Nanobody mutations at a helix and strand site on a DUF5678 protein

A lone histidine sits on a strand of the target, a DUF5678 domain-containing protein from Nitrososphaeria, in a site flanked by helices and loops. Every structure and outcome here is a computed prediction, untested by experiment.

Target sequence: MNPQMFMDFELDKLRELKDNYKWLYSNYEVFKRNYKNQFIAIKDEVHLDNDIDLERLLQRLKQNNFNGPIAIEYIYG

Starting nanobody: EVQLVESGGGLVQAGGSLRLSCAASGFTGIINRMTWYRQAPGKEREWVAAITRLGGTNYADSVKGRFTISRDNSKNTVYLQMNSLKPEDTAVYYCNVKVIRRGYPGEEYWGQGTQVTVSS

Backbone model:
Amino acid sequence: MNPQMFMDFELDKLRELKDNYKWLYSNYEVFKRNYKNQFIAIKDEVHLDNDIDLERLLQRLKQNNFNGPIAIEYIYG
Amino acid sequence: EVQLVESGGGLVQAGGSLRLSCAASGFTGIINRMTWYRQAPGKEREWVAAITRLGGTNYADSVKGRFTISRDNSKNTVYLQMNSLKPEDTAVYYCNVKVIRRGYPGEEYWGQGTQVTVSS
């Protein structure tokens, strides 16, 4: 793999993560109203899952084969 | 039009069991979170239990160990198994679902409620 292809792959991952957080914050009021004091997981403009416990959330994401950059955010009440 | 059909309520003796169901239809997208609430006469509506899209469950302290929430995604139905019922569980139980799709963070829908009465 040449260095340019490797760099392009890593930049795509960072862009995807940034876009996932952007969409999360664009809809923060909806998430605040519905998921106060919980962690939420977002990818590709989809709310994947949520939990009050981060480890349980991460475990379910892994068990369901969600991969790639996932935005995870704690929603303050 | 989204429709939620609740069933399984009724009159039961203290210590008994009931199983509530709520079937959702008429939506576009994915059913995300499914939640049960209840409201007793003269009281504010309270959250009882929730199940997330991927099956995470959470319960109000007053029902932990006695109630179990579950879902059947093939039927778009949420269940609440209520065991060891007490007179204080008497309430109208409401189903609430959140429907999502890509690009849309979701919209909530409410059922009409089903009466649960626990006699002492």

Numbering is sequential along each chain. Names such as H47 always mean target residues, while nanobody residues are given by position. Each step mutates the parent, the best design so far, and is compared with it.

Step 1. What does N to S at position 58, in CDR2, do?

Result: It is predicted to be very harmful. The asparagine only grazes the target's I52, yet with serine no reliable binding pose emerges. So faint a contact does not explain the loss.

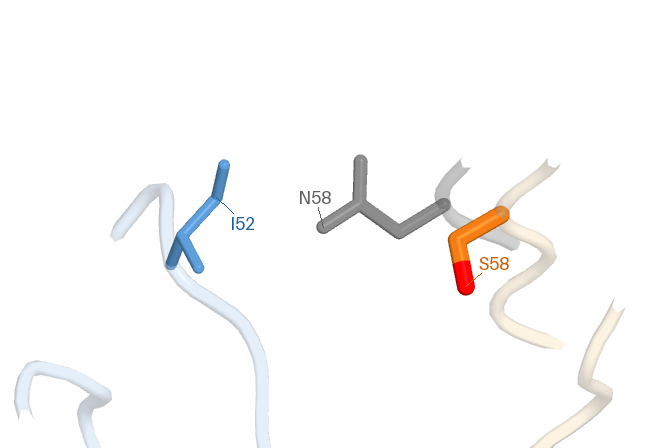
N to S at position 58 beside I52, with the old side chain gray, the new one orange and target residues blue. Here and below, any dashes link polar atoms that lie close in one sampled model; the text goes by what most predictions agree on, which may be fewer bonds.

Step 2. What if N to S at position 58 comes with L to F at position 54 in CDR2 and G to P at position 103 in CDR3?

Result: The trio is predicted to be very harmful. The leucine nestles against D49, R60, L61, N64 and F66, and the glycine forms a backbone hydrogen bond with E45. The variant has no dependable pose, but the serine alone already has that effect, so the other mutations cannot be judged.

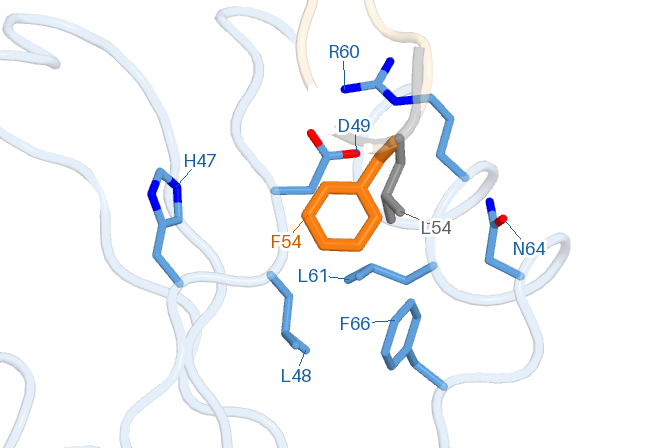
L to F at position 54 near D49, R60, L61 and F66.

Step 3. How does CDR3 take K to V at position 98, I to L at position 100 and G to Y at position 103?

Result: Great harm is predicted. The lysine skims V30, N34 and Y35, the isoleucine rests on H47 and the glycine pairs with E45. The new complex cannot be placed with confidence, and no single mutation can be blamed.

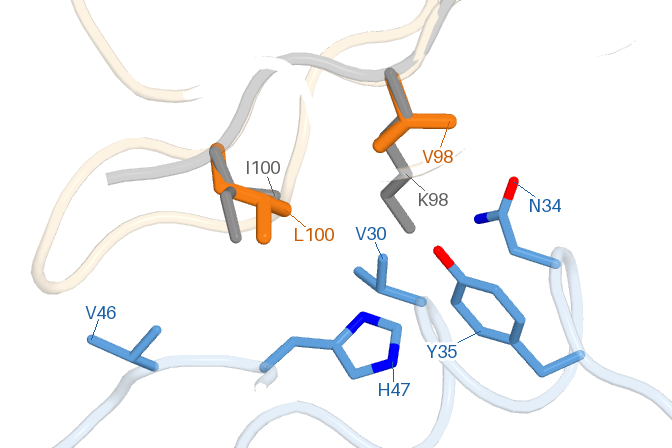
I to L at position 100 and K to V at position 98 near N34, Y35 and H47.

Step 4. What about I to V at position 100 alone?

Result: This is predicted to be harmful, and the pose becomes uncertain. Valine is one carbon shorter, so it may cover the ring of H47 less well.

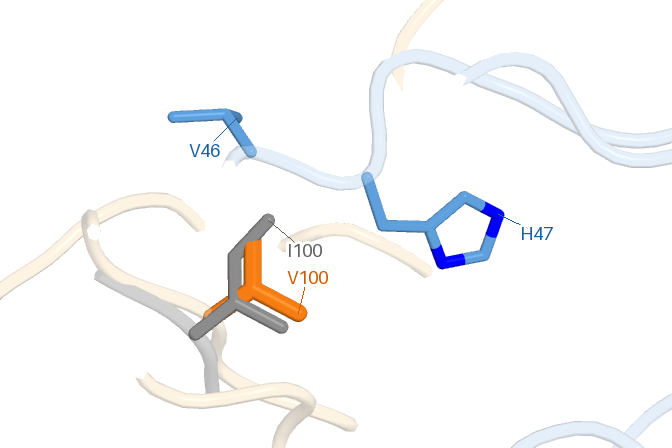
I to V at position 100 beside V46 and H47.

Step 5. What follows from L to S at position 54?

Result: The prediction is that it is very harmful, with no convincing pose. A small polar serine probably cannot replace leucine against the nonpolar L61 and F66.

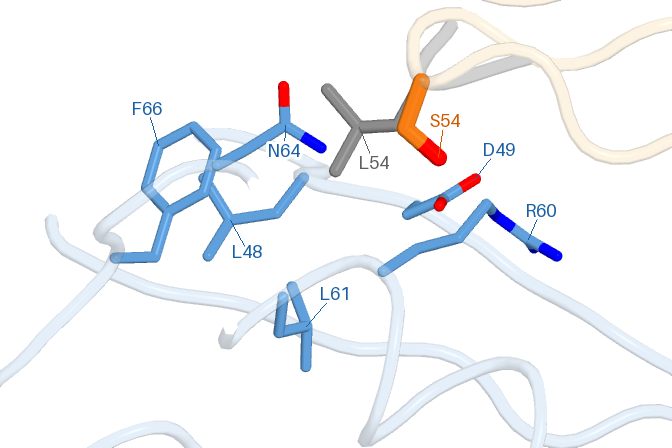
L to S at position 54 near R60, L61, N64 and F66.

Step 6. How does G to Q at position 103 fare?

Result: It is predicted to be severely harmful, leaving no trustworthy pose. Glycine allows backbone shapes and close approaches that other residues resist, and the pairing with E45 may need that freedom.

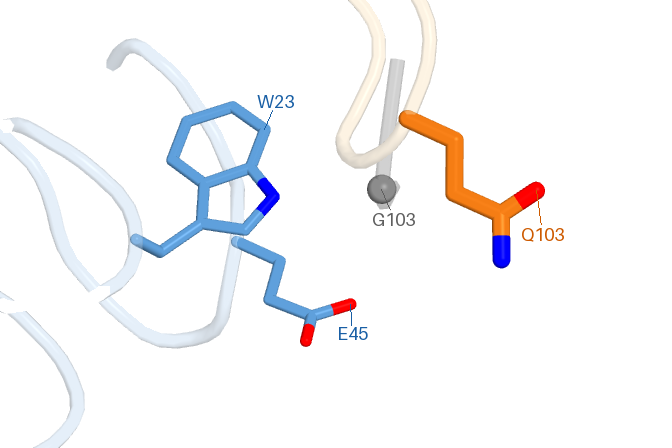
G to Q at position 103 near W23 and E45.

Step 7. What does N to D at position 32, in CDR1, do?

Result: It is predicted to be very helpful, and this variant becomes the parent. Asparagine merely brushes Y35 and H47, whereas aspartate hydrogen bonds to both. Its charged carboxylate is a strong acceptor, which plausibly suits the tyrosine hydroxyl and histidine ring. The arginine at position 53 also gains contact with L48.

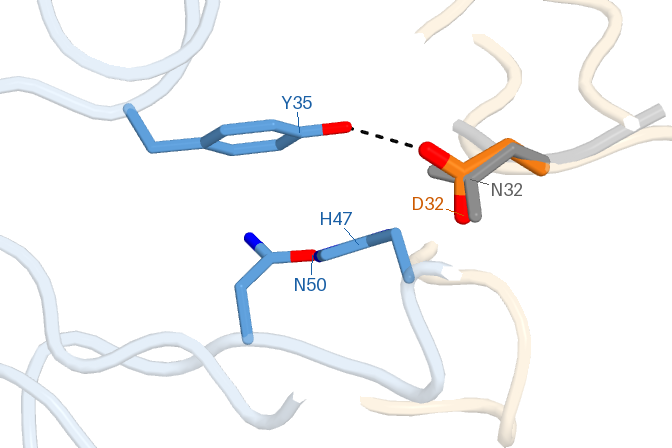
N to D at position 32 with Y35, H47 and N50.

Step 8. What comes of D to Y at position 32, L to V at position 54 and Y to Q at position 104 in CDR3?

Result: Together they are predicted to be very harmful, and no credible pose remains. They remove the carboxylate serving Y35 and H47, shorten the leucine against L61 and F66, and alter a light contact with W23 and E45. Their effects cannot be separated.

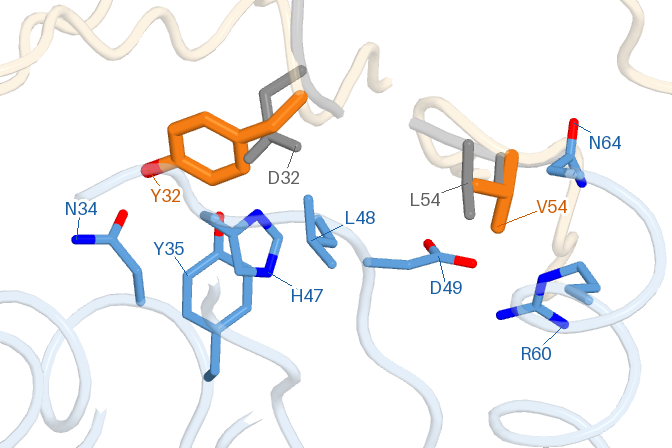
L to V at position 54 and D to Y at position 32 near Y35, H47, D49 and R60.

Step 9. What about D to T at position 32 with two CDR2 mutations, T to H at position 52 and G to Y at position 56?

Result: Severe harm is predicted, with the pose unresolved. The parent's threonine hydrogen bonds to D49 and lies against N50, and its glycine just reaches R60. Two new rings could crowd this area, though losing the aspartate might suffice.

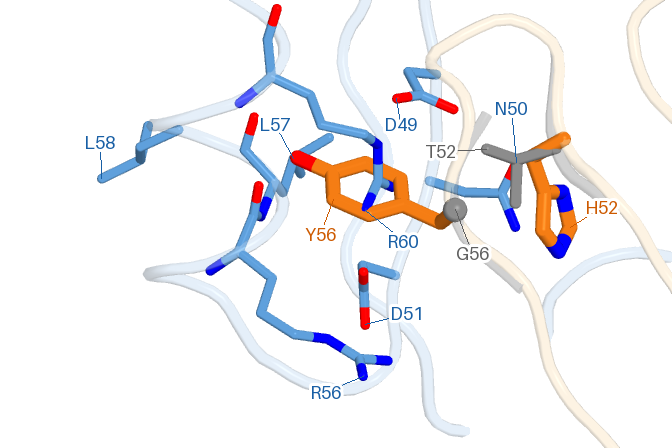
T to H at position 52 and G to Y at position 56 near D49, N50 and R60.

Step 10. How do D to S at position 32, L to S at position 54 and E to D at position 108 in CDR3 combine?

Result: The set is predicted to be very harmful and yields no reliable pose. The glutamate hardly meets N34, so likelier causes are the lost aspartate bonds and the serine at position 54, already damaging alone.

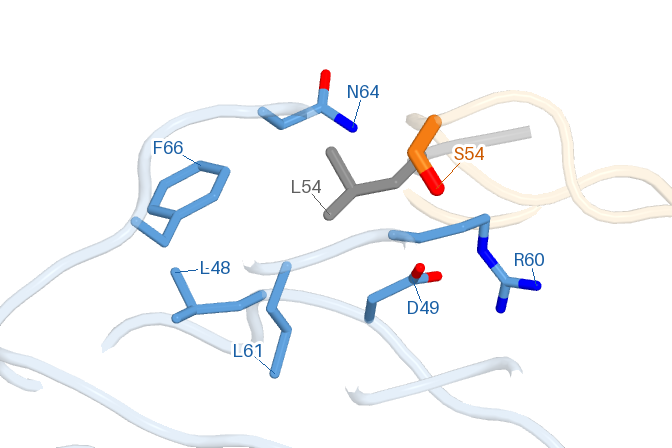
L to S at position 54 near D49, R60, L61 and F66.

Step 11. What does Y to L at position 104 do by itself?

Result: It is predicted to be highly harmful. Tyrosine only skirts W23 and E45, while leucine presses against W23, N27, V30 and F31. Position 105 gains N34 and Y35, and position 103 gains a backbone bond to H47. However, position 32 loses its hydrogen bond to H47, and the arginine at position 33 loses its bonds to N34. The loop seems to shift, trading away polar contacts that matter more.

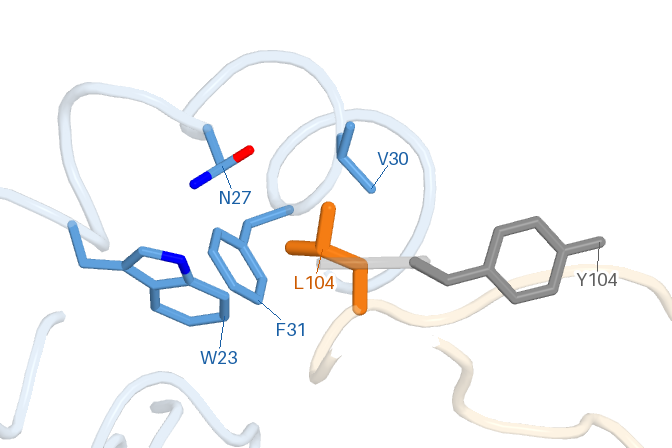
Y to L at position 104 with W23, N27, V30 and F31.

Step 12. What happens with P to T at position 105, in CDR3?

Result: This is predicted to be harmless, with no real gain, so the parent stays. Threonine, similar in size, covers W23, N27, V30 and F31 as proline does. Position 100 gains contact with V46 while position 102 loses it, and position 33 drops its bond to the N34 backbone.

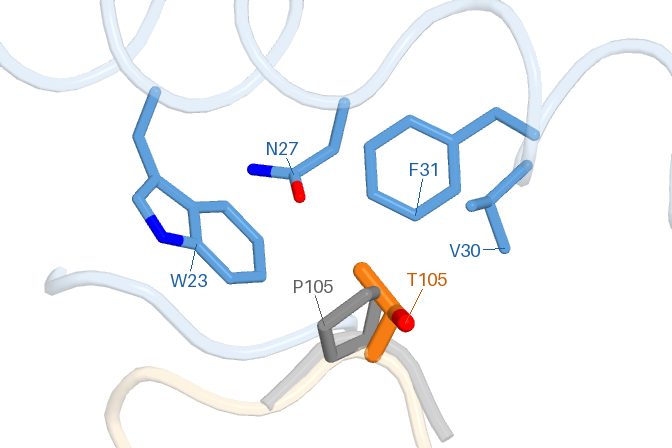
P to T at position 105 with W23, N27, V30 and F31.

Step 13. What about K to R at position 98?

Result: The mutation is predicted to be helpful and is carried forward. In the parent, lysine hydrogen bonds to Y35. Arginine keeps that bond and both bonds to and lies against N34, probably because its longer, flat tip offers several donors.

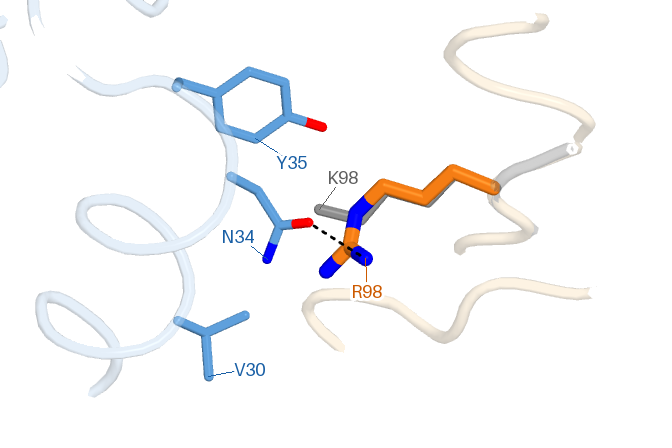
K to R at position 98 with V30, N34 and Y35.

Step 14. How do T to A at position 52, R to K at position 53 in CDR2 and Y to F at position 104 fare?

Result: They are predicted to be very harmful, giving no secure pose. Alanine lacks the hydroxyl that bonds to D49, lysine replaces an arginine that meets L48 and the H47 backbone, and phenylalanine drops a hydroxyl near W23 and E45. Any could contribute.

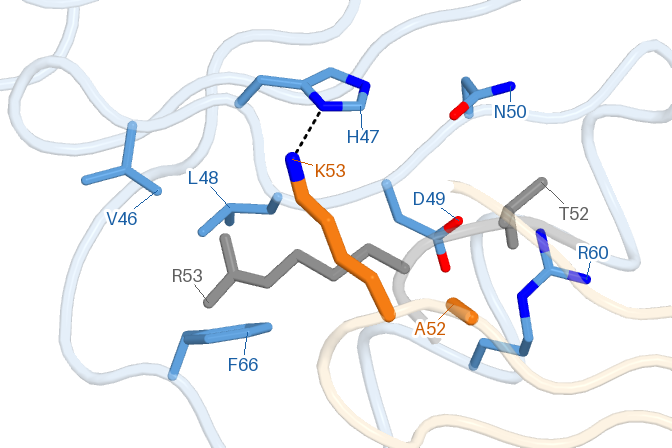
R to K at position 53 and T to A at position 52 near H47, L48, D49 and N50.

Step 15. What does P to L at position 105 do?

Result: It is predicted to be strongly harmful. Leucine touches the same W23, N27, V30 and F31, but position 33 loses a hydrogen bond to N34, and position 54 loses L61 and its backbone bond to D49. Since threonine is tolerated, the extra bulk may be nudging the nanobody out of place.

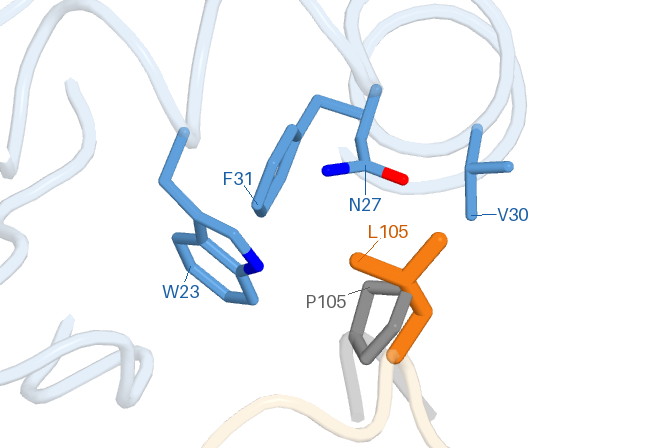
P to L at position 105 with W23, N27, V30 and F31.

Step 16. What follows from I to W at position 30, in CDR1?

Result: It is predicted to be harmless but no improvement, and the parent stands. Isoleucine grazes V46 and tryptophan rests on it, so there appears to be room for a ring but little reward.

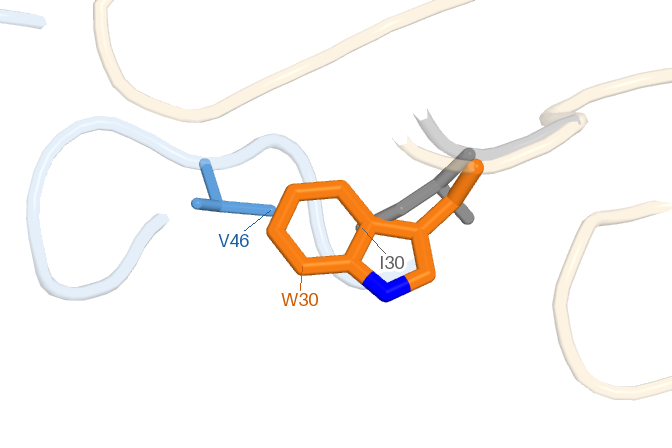
I to W at position 30 beside V46.

Step 17. What about G to D at position 56?

Result: Major harm is predicted, with no believable pose. Aspartate might seem a partner for R60, which the glycine just reaches, but the target's acidic D49 is also near. Repulsion or the loss of glycine's flexibility could be responsible.

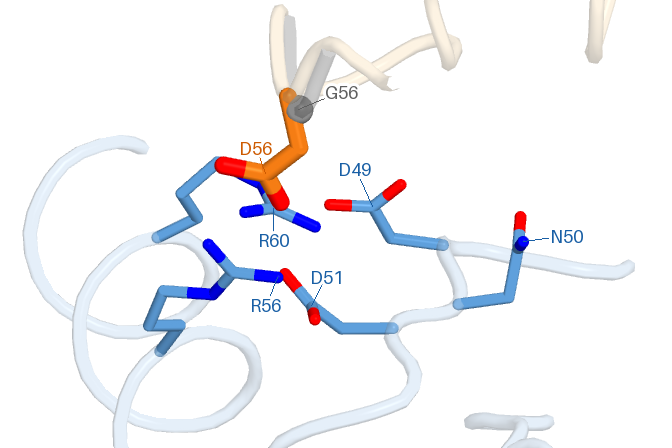
G to D at position 56 near D49, D51, R56 and R60.

Step 18. How does R to F at position 53 fare?

Result: It is predicted to be very harmful, and the pose is again doubtful. Arginine hydrogen bonds to the H47 backbone and leans on L48. Phenylalanine cannot make that bond, and its broad ring may fit poorly against the strand.

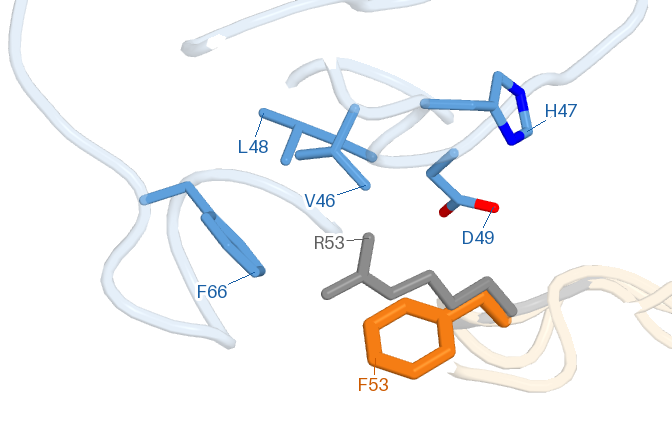
R to F at position 53 near H47, L48 and D49.

Step 19. What comes of I to W at position 30, R to P at position 53 and R to Y at position 101 in CDR3?

Result: The combination is predicted to be helpful, and all three are kept. Tryptophan rests on V46. Proline gives up arginine's hydrogen bond but fits against H47, L48 and D49, suggesting that shape counts more there. Tyrosine skims E45, where arginine skimmed E45 and V46. Position 32 gains packing against H47 while position 100 loses it, and the bonds from position 98 to Y35 and position 54 to D49 disappear. Tryptophan alone was neutral, but credit cannot be assigned among the three.

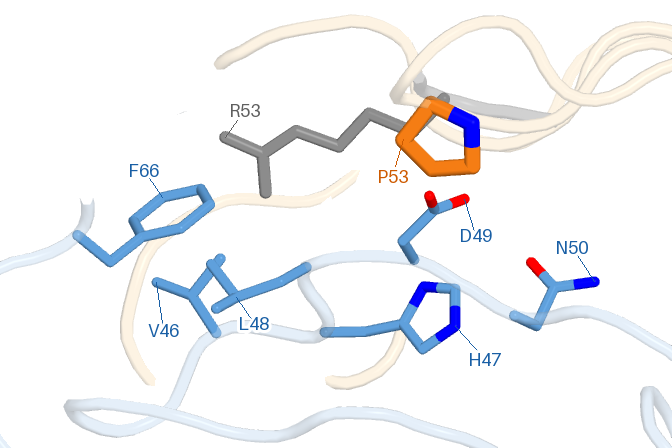
R to P at position 53 with H47, L48 and D49.

This last variant is the best overall, predicted to be far better than the start and to have a confidently modelled interface. It carries the mutations from steps 7, 13 and 19.

Final nanobody: EVQLVESGGGLVQAGGSLRLSCAASGFTGWIDRMTWYRQAPGKEREWVAAITPLGGTNYADSVKGRFTISRDNSKNTVYLQMNSLKPEDTAVYYCNVRVIYRGYPGEEYWGQGTQVTVSS

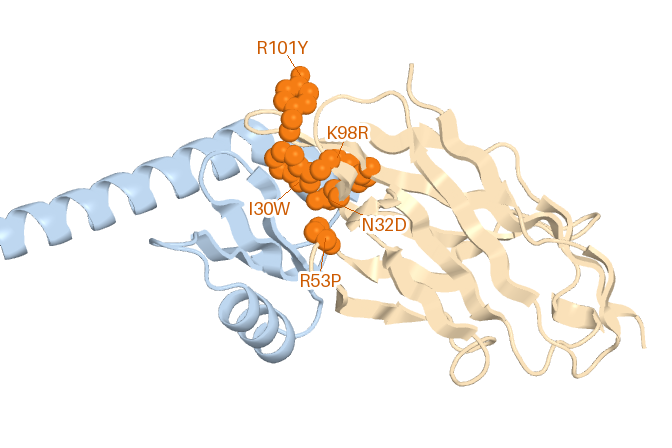
The final complex, with the target pale blue, the nanobody pale orange and side chains that differ from the start as orange spheres.

The predictions favor a polar core: aspartate at position 32 accepting hydrogen bonds from Y35 and H47, and arginines at positions 33 and 98 engaging N34. Along the strand and its adjoining loop, they favor threonine at position 52 for D49, a compact proline at position 53 (tested only with other mutations), and glycine at position 103 pairing with E45, beside the arginine at position 102 that bonds to the D44 backbone. The nonpolar patches suit leucine at position 54, against F66, and a small proline or threonine at position 105, against W23, V30 and F31.

The predictions disfavor shrinking positions 54 or 100, phenylalanine at position 53, leucine at positions 104 or 105, and replacing the glycines at positions 56 and 103. Even the lightly touching asparagine at position 58 seems worth keeping, and extra packing appears a poor trade when it disturbs the polar core.